User: A histidine sits on a helical face of the PTS cellobiose transporter subunit IIA, and I have a nanobody designed to cover it.

The target is: MAYTLHLEQVSFEIILHAGNARSSAMEALQHVKNNEYDSGNQKIQEAEAELLQAHQAQNRLLQKEAQGEGLSPNLLLIHAQDHLMTSMTVKDVAKEMIHLYQELRSGKQK

The starting nanobody is: EVQLVESGGRLVRTGGSLRLSCAASGLTSGAIKASWFRQAPGKEREVVADIYLAFSLKWHADFVKGRFTISRDNAKNTVYLQMNSLKPEDTAVYYCARLIRRGLSLPLHWGQGTQVTVSS

A model of the two together, with the target as the first chain:
Amino acid sequence: MAYTLHLEQVSFEIILHAGNARSSAMEALQHVKNNEYDSGNQKIQEAEAELLQAHQAQNRLLQKEAQGEGLSPNLLLIHAQDHLMTSMTVKDVAKEMIHLYQELRSGKQK
Amino acid sequence: EVQLVESGGRLVRTGGSLRLSCAASGLTSGAIKASWFRQAPGKEREVVADIYLAFSLKWHADFVKGRFTISRDNAKNTVYLQMNSLKPEDTAVYYCARLIRRGLSLPLHWGQGTQVTVSS
Repeated sequence: MAYTLHLEQVSFEIILHAGNARSSAMEALQHVKNNEYDSGNQKIQEAEAELLQAHQAQNRLLQKEAQGEGLSPNLLLIHAQDHLMTSMTVKDVAKEMIHLYQELRSGKQK
Repeated sequence: EVQLVESGGRLVRTGGSLRLSCAASGLTSGAIKASWFRQAPGKEREVVADIYLAFSLKWHADFVKGRFTISRDNAKNTVYLQMNSLKPEDTAVYYCARLIRRGLSLPLHWGQGTQVTVSS
């Protein structure tokens, strides 16, 4: 059954996946603090997968705009976009912090 | 306001490669995401690939996976689409677009398009 586009449903879908991504990125940092780098990297991969799902939800709106069926954004969609941006930021920062932990611990063995 | 100009479209043989460029000028602040769309004759415009301008996240549609790669050069305010292993089905006008945040609005701005033709 084809999913009917609805701004409220897309917005909540974006917020859900963005939140999951943010949580997974923070869990990755906890793993790395405990020297569990494989688990940390797996949590980053999970965060990236969640962000892609949020992005795909947004793309359903972009596809409708391209077909001439564009919808005016509402405050909820703008809020959802902010959640997506902040969650991508947290994930990118978490990745850099994992690299920093690795460099600091490897540098002691140089 | 933002102005987007696509370039690089031309006739290529099946199996060939091509790189499209989309240069942005004018009011470029607030840009979040750049996208490539395409429209084949008689078909609706469809999203091909996206890239967030401040992040590492990229997305490619399944019908181009492994063949097309979106990238960006923020210093030149330009987004690219590298197209490899081209097929006749890829023949279309390719449009770039930018999703821009303007306060409480998210306008999608379009370029004029560049024609890609893939011959047998």

How do they meet?

Expert: With each chain numbered sequentially, not by an antibody scheme, that histidine is target H55. Binder K33 from CDR1 and D50, Y52 and W59 from CDR2 surround it, while CDR3 and the framework lie along neighbouring helical surface. All structures here are computed, and each outcome comes from comparing predicted interfaces, not from measurement. Every step modifies the baseline, meaning the best design so far.

User: Take Y52R/L104P. Binder Y52 hydrogen-bonds to target H55 and Q58 and rests against H55, M85 and M88; L104 in CDR3 touches target L75. Would you keep this variant or drop it?

Expert: Drop it; predicted binding suffers badly. No reliable pose emerges, so the new contacts are unknown. Arginine may fit the ring's space poorly, and proline may distort CDR3, but their effects can't be separated.

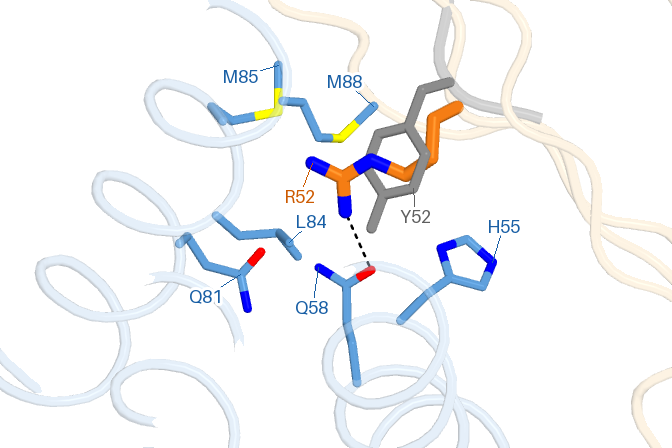
Y52R beside target H55, Q58, M85 and M88, with the old side chain gray, the new one orange and target residues blue. In every panel, a dashed line is a polar contact in that particular model; the discussion ignores those that don't recur across predictions.

User: In CDR2, D50 hydrogen-bonds to target H55 and N59, and F55 covers target M85, M88 and T89. Is D50T/F55Y favourable or unfavourable?

Expert: Strongly unfavourable in the prediction, with the placement uncertain. Threonine lacks aspartate's charge and may miss its partners, while tyrosine adds a hydroxyl that needs room. Either could contribute.

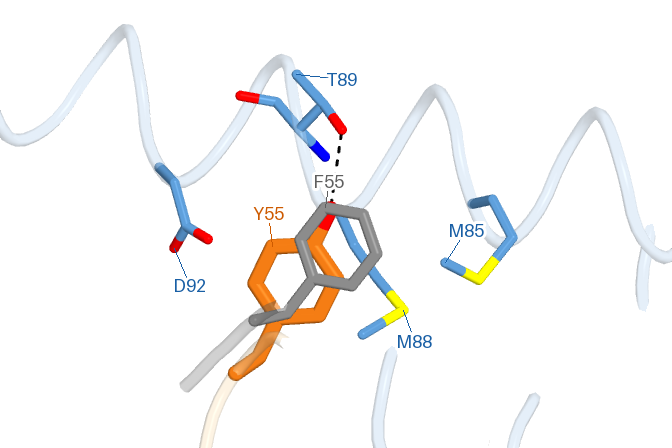
F55Y near target M85, M88, T89 and D92.

User: D50K/W59Q replaces that same aspartate and the binder tryptophan lying against target H55. Is it correct to say it outperforms the baseline?

Expert: No, it is predicted to underperform by a wide margin. Its geometry is unresolved, but reversing a charge and removing a broad ring plausibly disrupts the enclosure around the histidine.

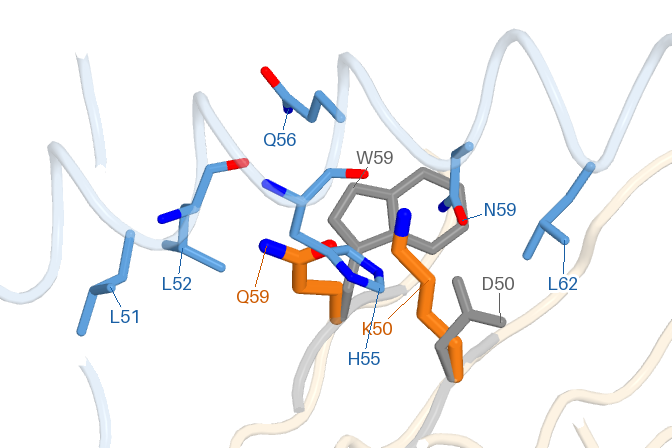
D50K/W59Q laid onto the baseline's pose, near target L52, H55, Q56 and N59.

User: In CDR3, L104 meets target L75, and L106 sits against target I78 and Q81. Is L104I/L106D predicted to bind more strongly?

Expert: No, it appears to bind far more weakly, with no dependable pose. Burying a carboxylate beside target I78 is a likely cost, although the isoleucine may also matter.

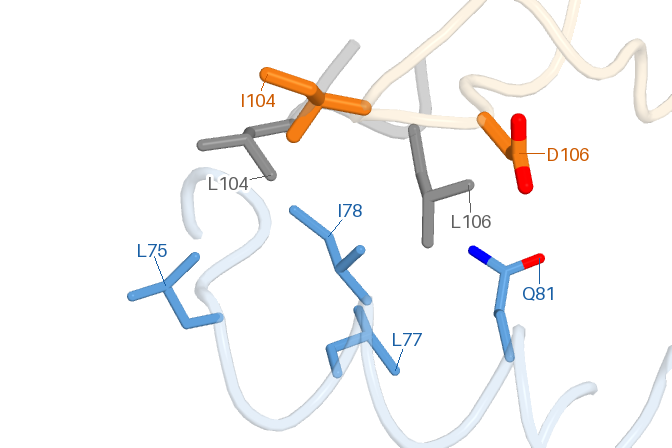
L104I/L106D beside target L75, L77, I78 and Q81.

User: Binder K33 lies along target H55 and hydrogen-bonds to Q58 and N59. Would you keep K33N?

Expert: Drop it; this substitution alone sharply weakens modelled binding and leaves the pose in doubt. Asparagine can form hydrogen bonds, but it probably lacks the reach to serve those partners, and it carries no charge.

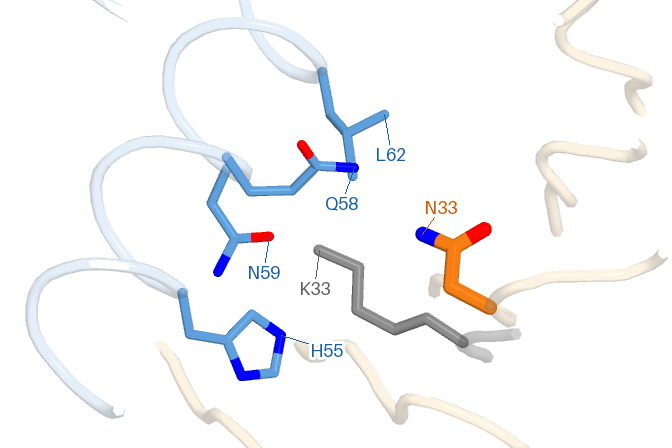
K33N with target H55, Q58, N59 and L62.

User: R101 in CDR3 forms a salt bridge with target D82. Is R101E favourable or unfavourable?

Expert: Unfavourable, as computed. The new contacts can't be trusted, but glutamate would put a negative charge near another, presumably trading attraction for repulsion.

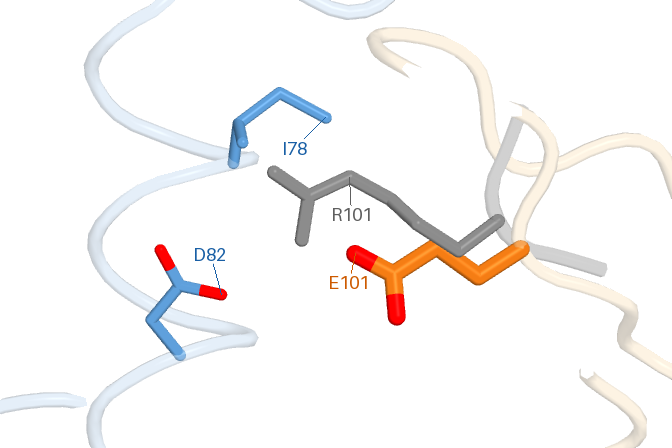
R101E near target I78 and D82.

User: L57 in CDR2 contacts target L52 and M88, while L99 in CDR3 only grazes target Q58, L62 and Q81. Does L57Y/L99Q outperform the baseline?

Expert: No, it is expected to underperform, and no clear arrangement emerges. Both substitutions bring polar groups toward hydrophobic surface, so the tyrosine hydroxyl, the glutamine amide or both may lack partners.

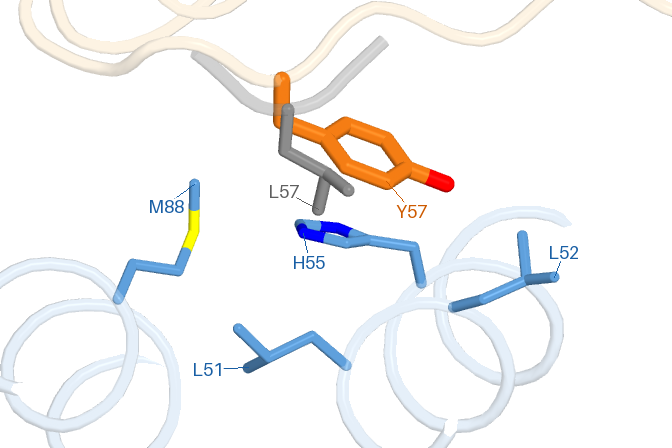
L57Y beside target L51, L52, H55 and M88.

User: What about L99I alone, at that lightly touching binder leucine? Is it predicted to bind more strongly?

Expert: No, it appears weaker, with an uncertain pose. Such faint contacts don't explain the loss. Branching nearer the backbone might alter how CDR3 sits.

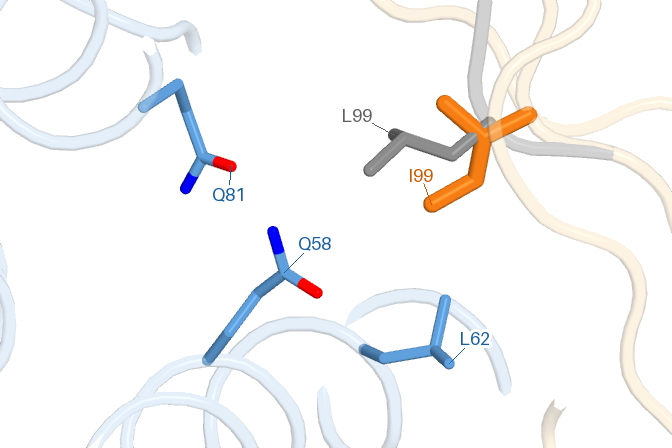
L99I near target Q58, L62 and Q81.

User: L57I/L108I changes the binder leucine on target L52 and M88, plus a CDR3 leucine resting on target L62 and E65. Keep or drop?

Expert: Drop it; predicted binding falls steeply, and the complex is poorly defined. Isoleucine preserves size and hydrophobicity, which suggests that shape matters at one or both positions.

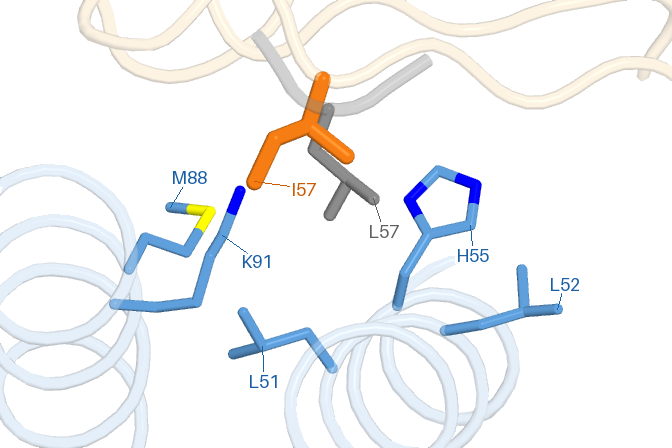
L57I with target L51, L52, H55, M88 and K91.

User: S56 in CDR2 hydrogen-bonds to target K91 and D92, and binder R101 pairs with target D82. Is S56Q/R101D favourable or unfavourable?

Expert: The prediction is heavily unfavourable and offers no secure placement. Aspartate probably repels target D82, as glutamate would, and glutamine may be too long for serine's hydrogen bonds. This step doesn't apportion the loss.

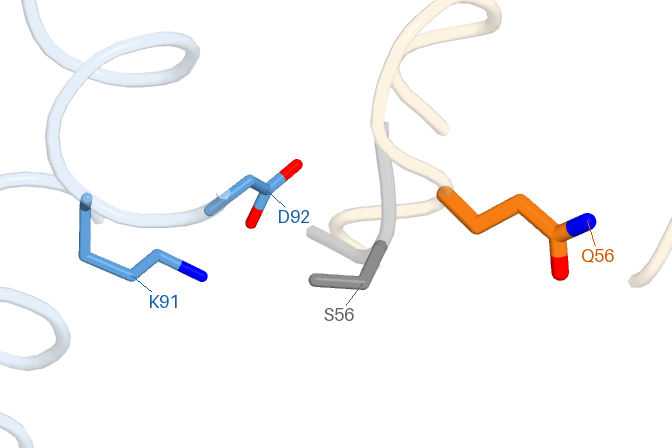
S56Q laid onto the baseline's pose, beside target K91 and D92.

User: Binder K33 and D50 both touch target H55 and hydrogen-bond to N59. Is it fair to say K33M/D50L beats the baseline?

Expert: No, its computed binding is far poorer, and its pose is unreliable. These hydrophobic replacements are roughly the same size as the originals, so filling the space seems insufficient without charges or hydrogen bonds.

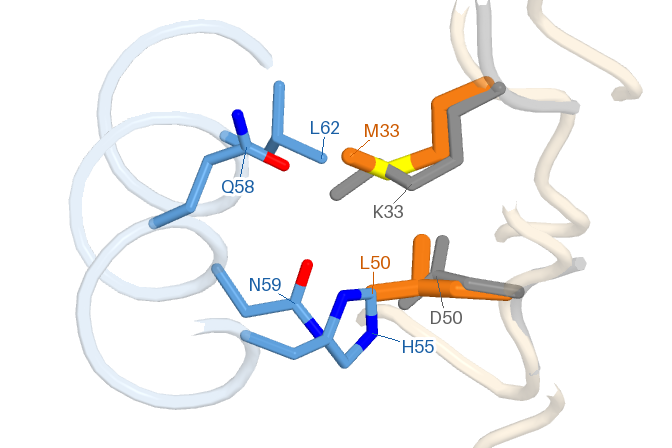
K33M/D50L laid onto the baseline's pose, with target H55, Q58, N59 and L62.

User: Binder L57 still sits against target L52 and M88. Is L57F predicted to bind more strongly?

Expert: Yes, it appears stronger and becomes the baseline. Phenylalanine keeps those contacts and also reaches target L51 and H55, probably filling the patch more completely. The earlier tyrosine has a similar ring, but it adds a hydroxyl and comes with L99Q, either of which could explain the difference.

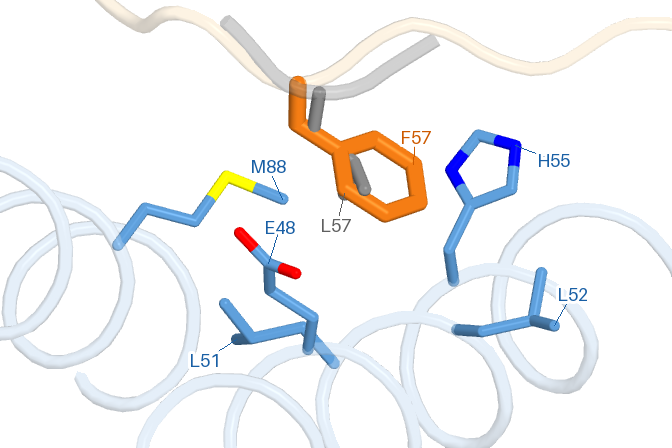
L57F among target E48, L51, L52, H55 and M88.

User: Binder F55 covers target M85, M88 and T89, while P107 in CDR3 has no consistent target contact. Would you keep or drop F55S/P107R?

Expert: Keep it; predicted binding improves, and both substitutions join L57F in the baseline. Serine still touches target M88 and gains a hydrogen bond to D92. Arginine only brushes target E65, but the backbone of binder L108 now hydrogen-bonds to that glutamate. Removing proline may let the loop adjust, though neither substitution can take the credit alone.

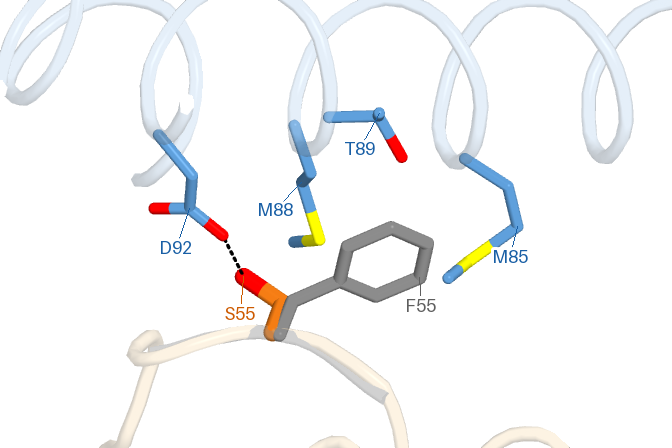
F55S beside target M85, M88, T89 and D92.

User: Binder Y52 spans target H55, Q58, M85 and M88, and binder L108 meets target L62 and E65. Is Y52L/L108F favourable or unfavourable?

Expert: Very unfavourable in the modelling, with no trustworthy pose. Leucine can't supply tyrosine's hydrogen bonds, and phenylalanine may crowd the helix it faces; either could be responsible.

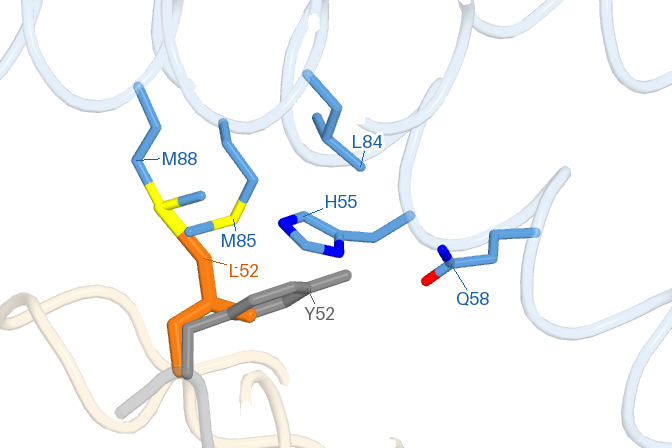
Y52L with target H55, Q58, L84, M85 and M88.

User: D50Y alone replaces the binder aspartate that hydrogen-bonds to target H55 and N59. Does it outperform the baseline?

Expert: No, it is predicted to fall far short, and its contacts are unresolved. A bulky neutral ring probably can't stand in for a compact carboxylate. This isolates a cost at binder position 50, consistent with the paired substitutions there.

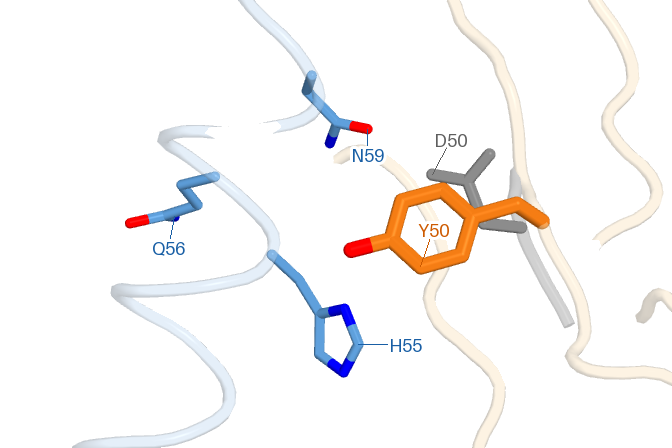
D50Y near target H55, Q56 and N59.

User: Binder F57 lies across target L51, L52, H55 and M88. Is F57T predicted to bind more strongly?

Expert: No, it appears much weaker. Threonine retains only target M88, and binder S56 loses its hydrogen bond to target K91. Framework R45 gains contact with target A66, evidently without compensating. The small side chain likely leaves the hydrophobic patch underfilled.

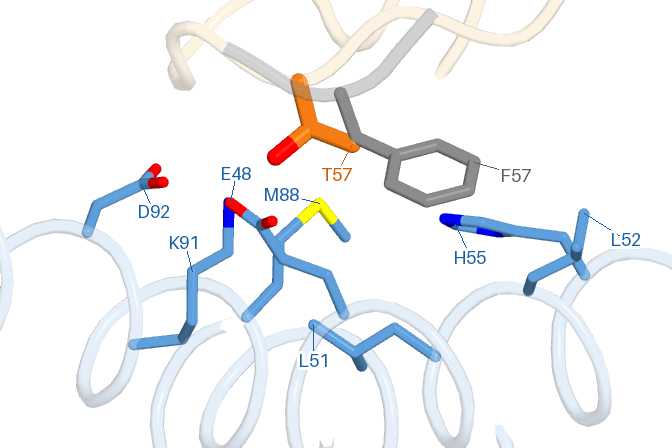
F57T with target L51, L52, H55, M88 and K91.

User: Y52N/L106V changes the binder tyrosine bonded to target H55 and Q58, and the CDR3 leucine that now contacts target P73, L77, I78 and Q81. Keep or drop?

Expert: Drop it; expected binding suffers greatly, and the nanobody has no well-defined placement. Both side chains shrink, plausibly losing packing, but their shares are unknown.

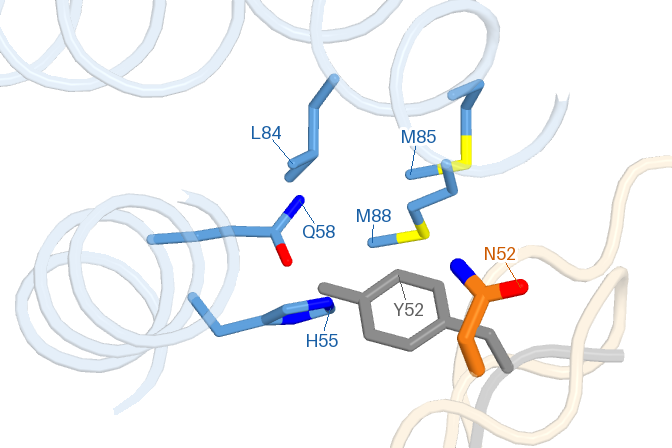
Y52N beside target H55, Q58, L84, M85 and M88.

User: Which design ranks highest overall?

Expert: The L57F/F55S/P107R variant, which ranks far above the start in predicted binding and has a confidently modelled interface.

Its sequence is: EVQLVESGGRLVRTGGSLRLSCAASGLTSGAIKASWFRQAPGKEREVVADIYLASSFKWHADFVKGRFTISRDNAKNTVYLQMNSLKPEDTAVYYCARLIRRGLSLRLHWGQGTQVTVSS

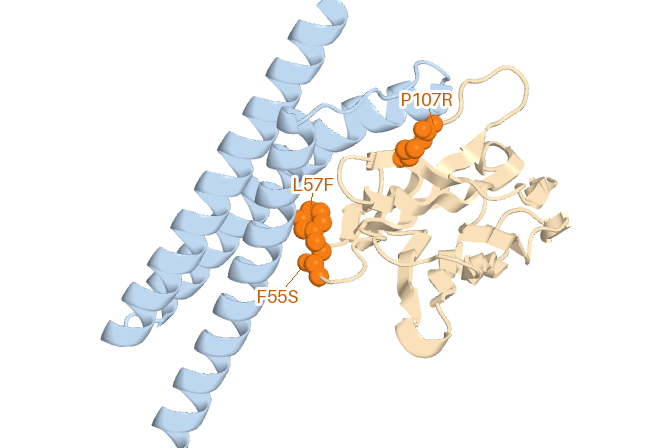
The whole final complex, with the target pale blue, the binder pale orange and the F55S, L57F and P107R side chains as orange spheres.

User: So what does this target want from a binder?

Expert: The predictions favour a close polar and aromatic fit around target H55, Q58 and N59: a long lysine at binder position 33, a compact aspartate at 50, tyrosine at 52 and tryptophan at 59. Single substitutions support the first two; the evidence for the rings comes from contacts and paired changes.

Beside that cluster, they favour phenylalanine at binder 57 to cover target L51, L52 and M88. Serines at binder 55 and 56 offer hydrogen bonds to target D92, though the benefit of S55 is seen only together with R107.

In CDR3, they favour a positive R101 opposite target D82, and leucines at 99, 106 and 108 against the surface around target L62 and I78. Framework contacts with target Q63, A66 and Q67 complete the interface but remain untested.

The changes they disfavour are shortening K33, replacing D50, shrinking F57 or making position 101 acidic. Even swapping leucine for isoleucine deserves caution, since it lowers predicted binding at binder position 99, where direct contact initially looks slight.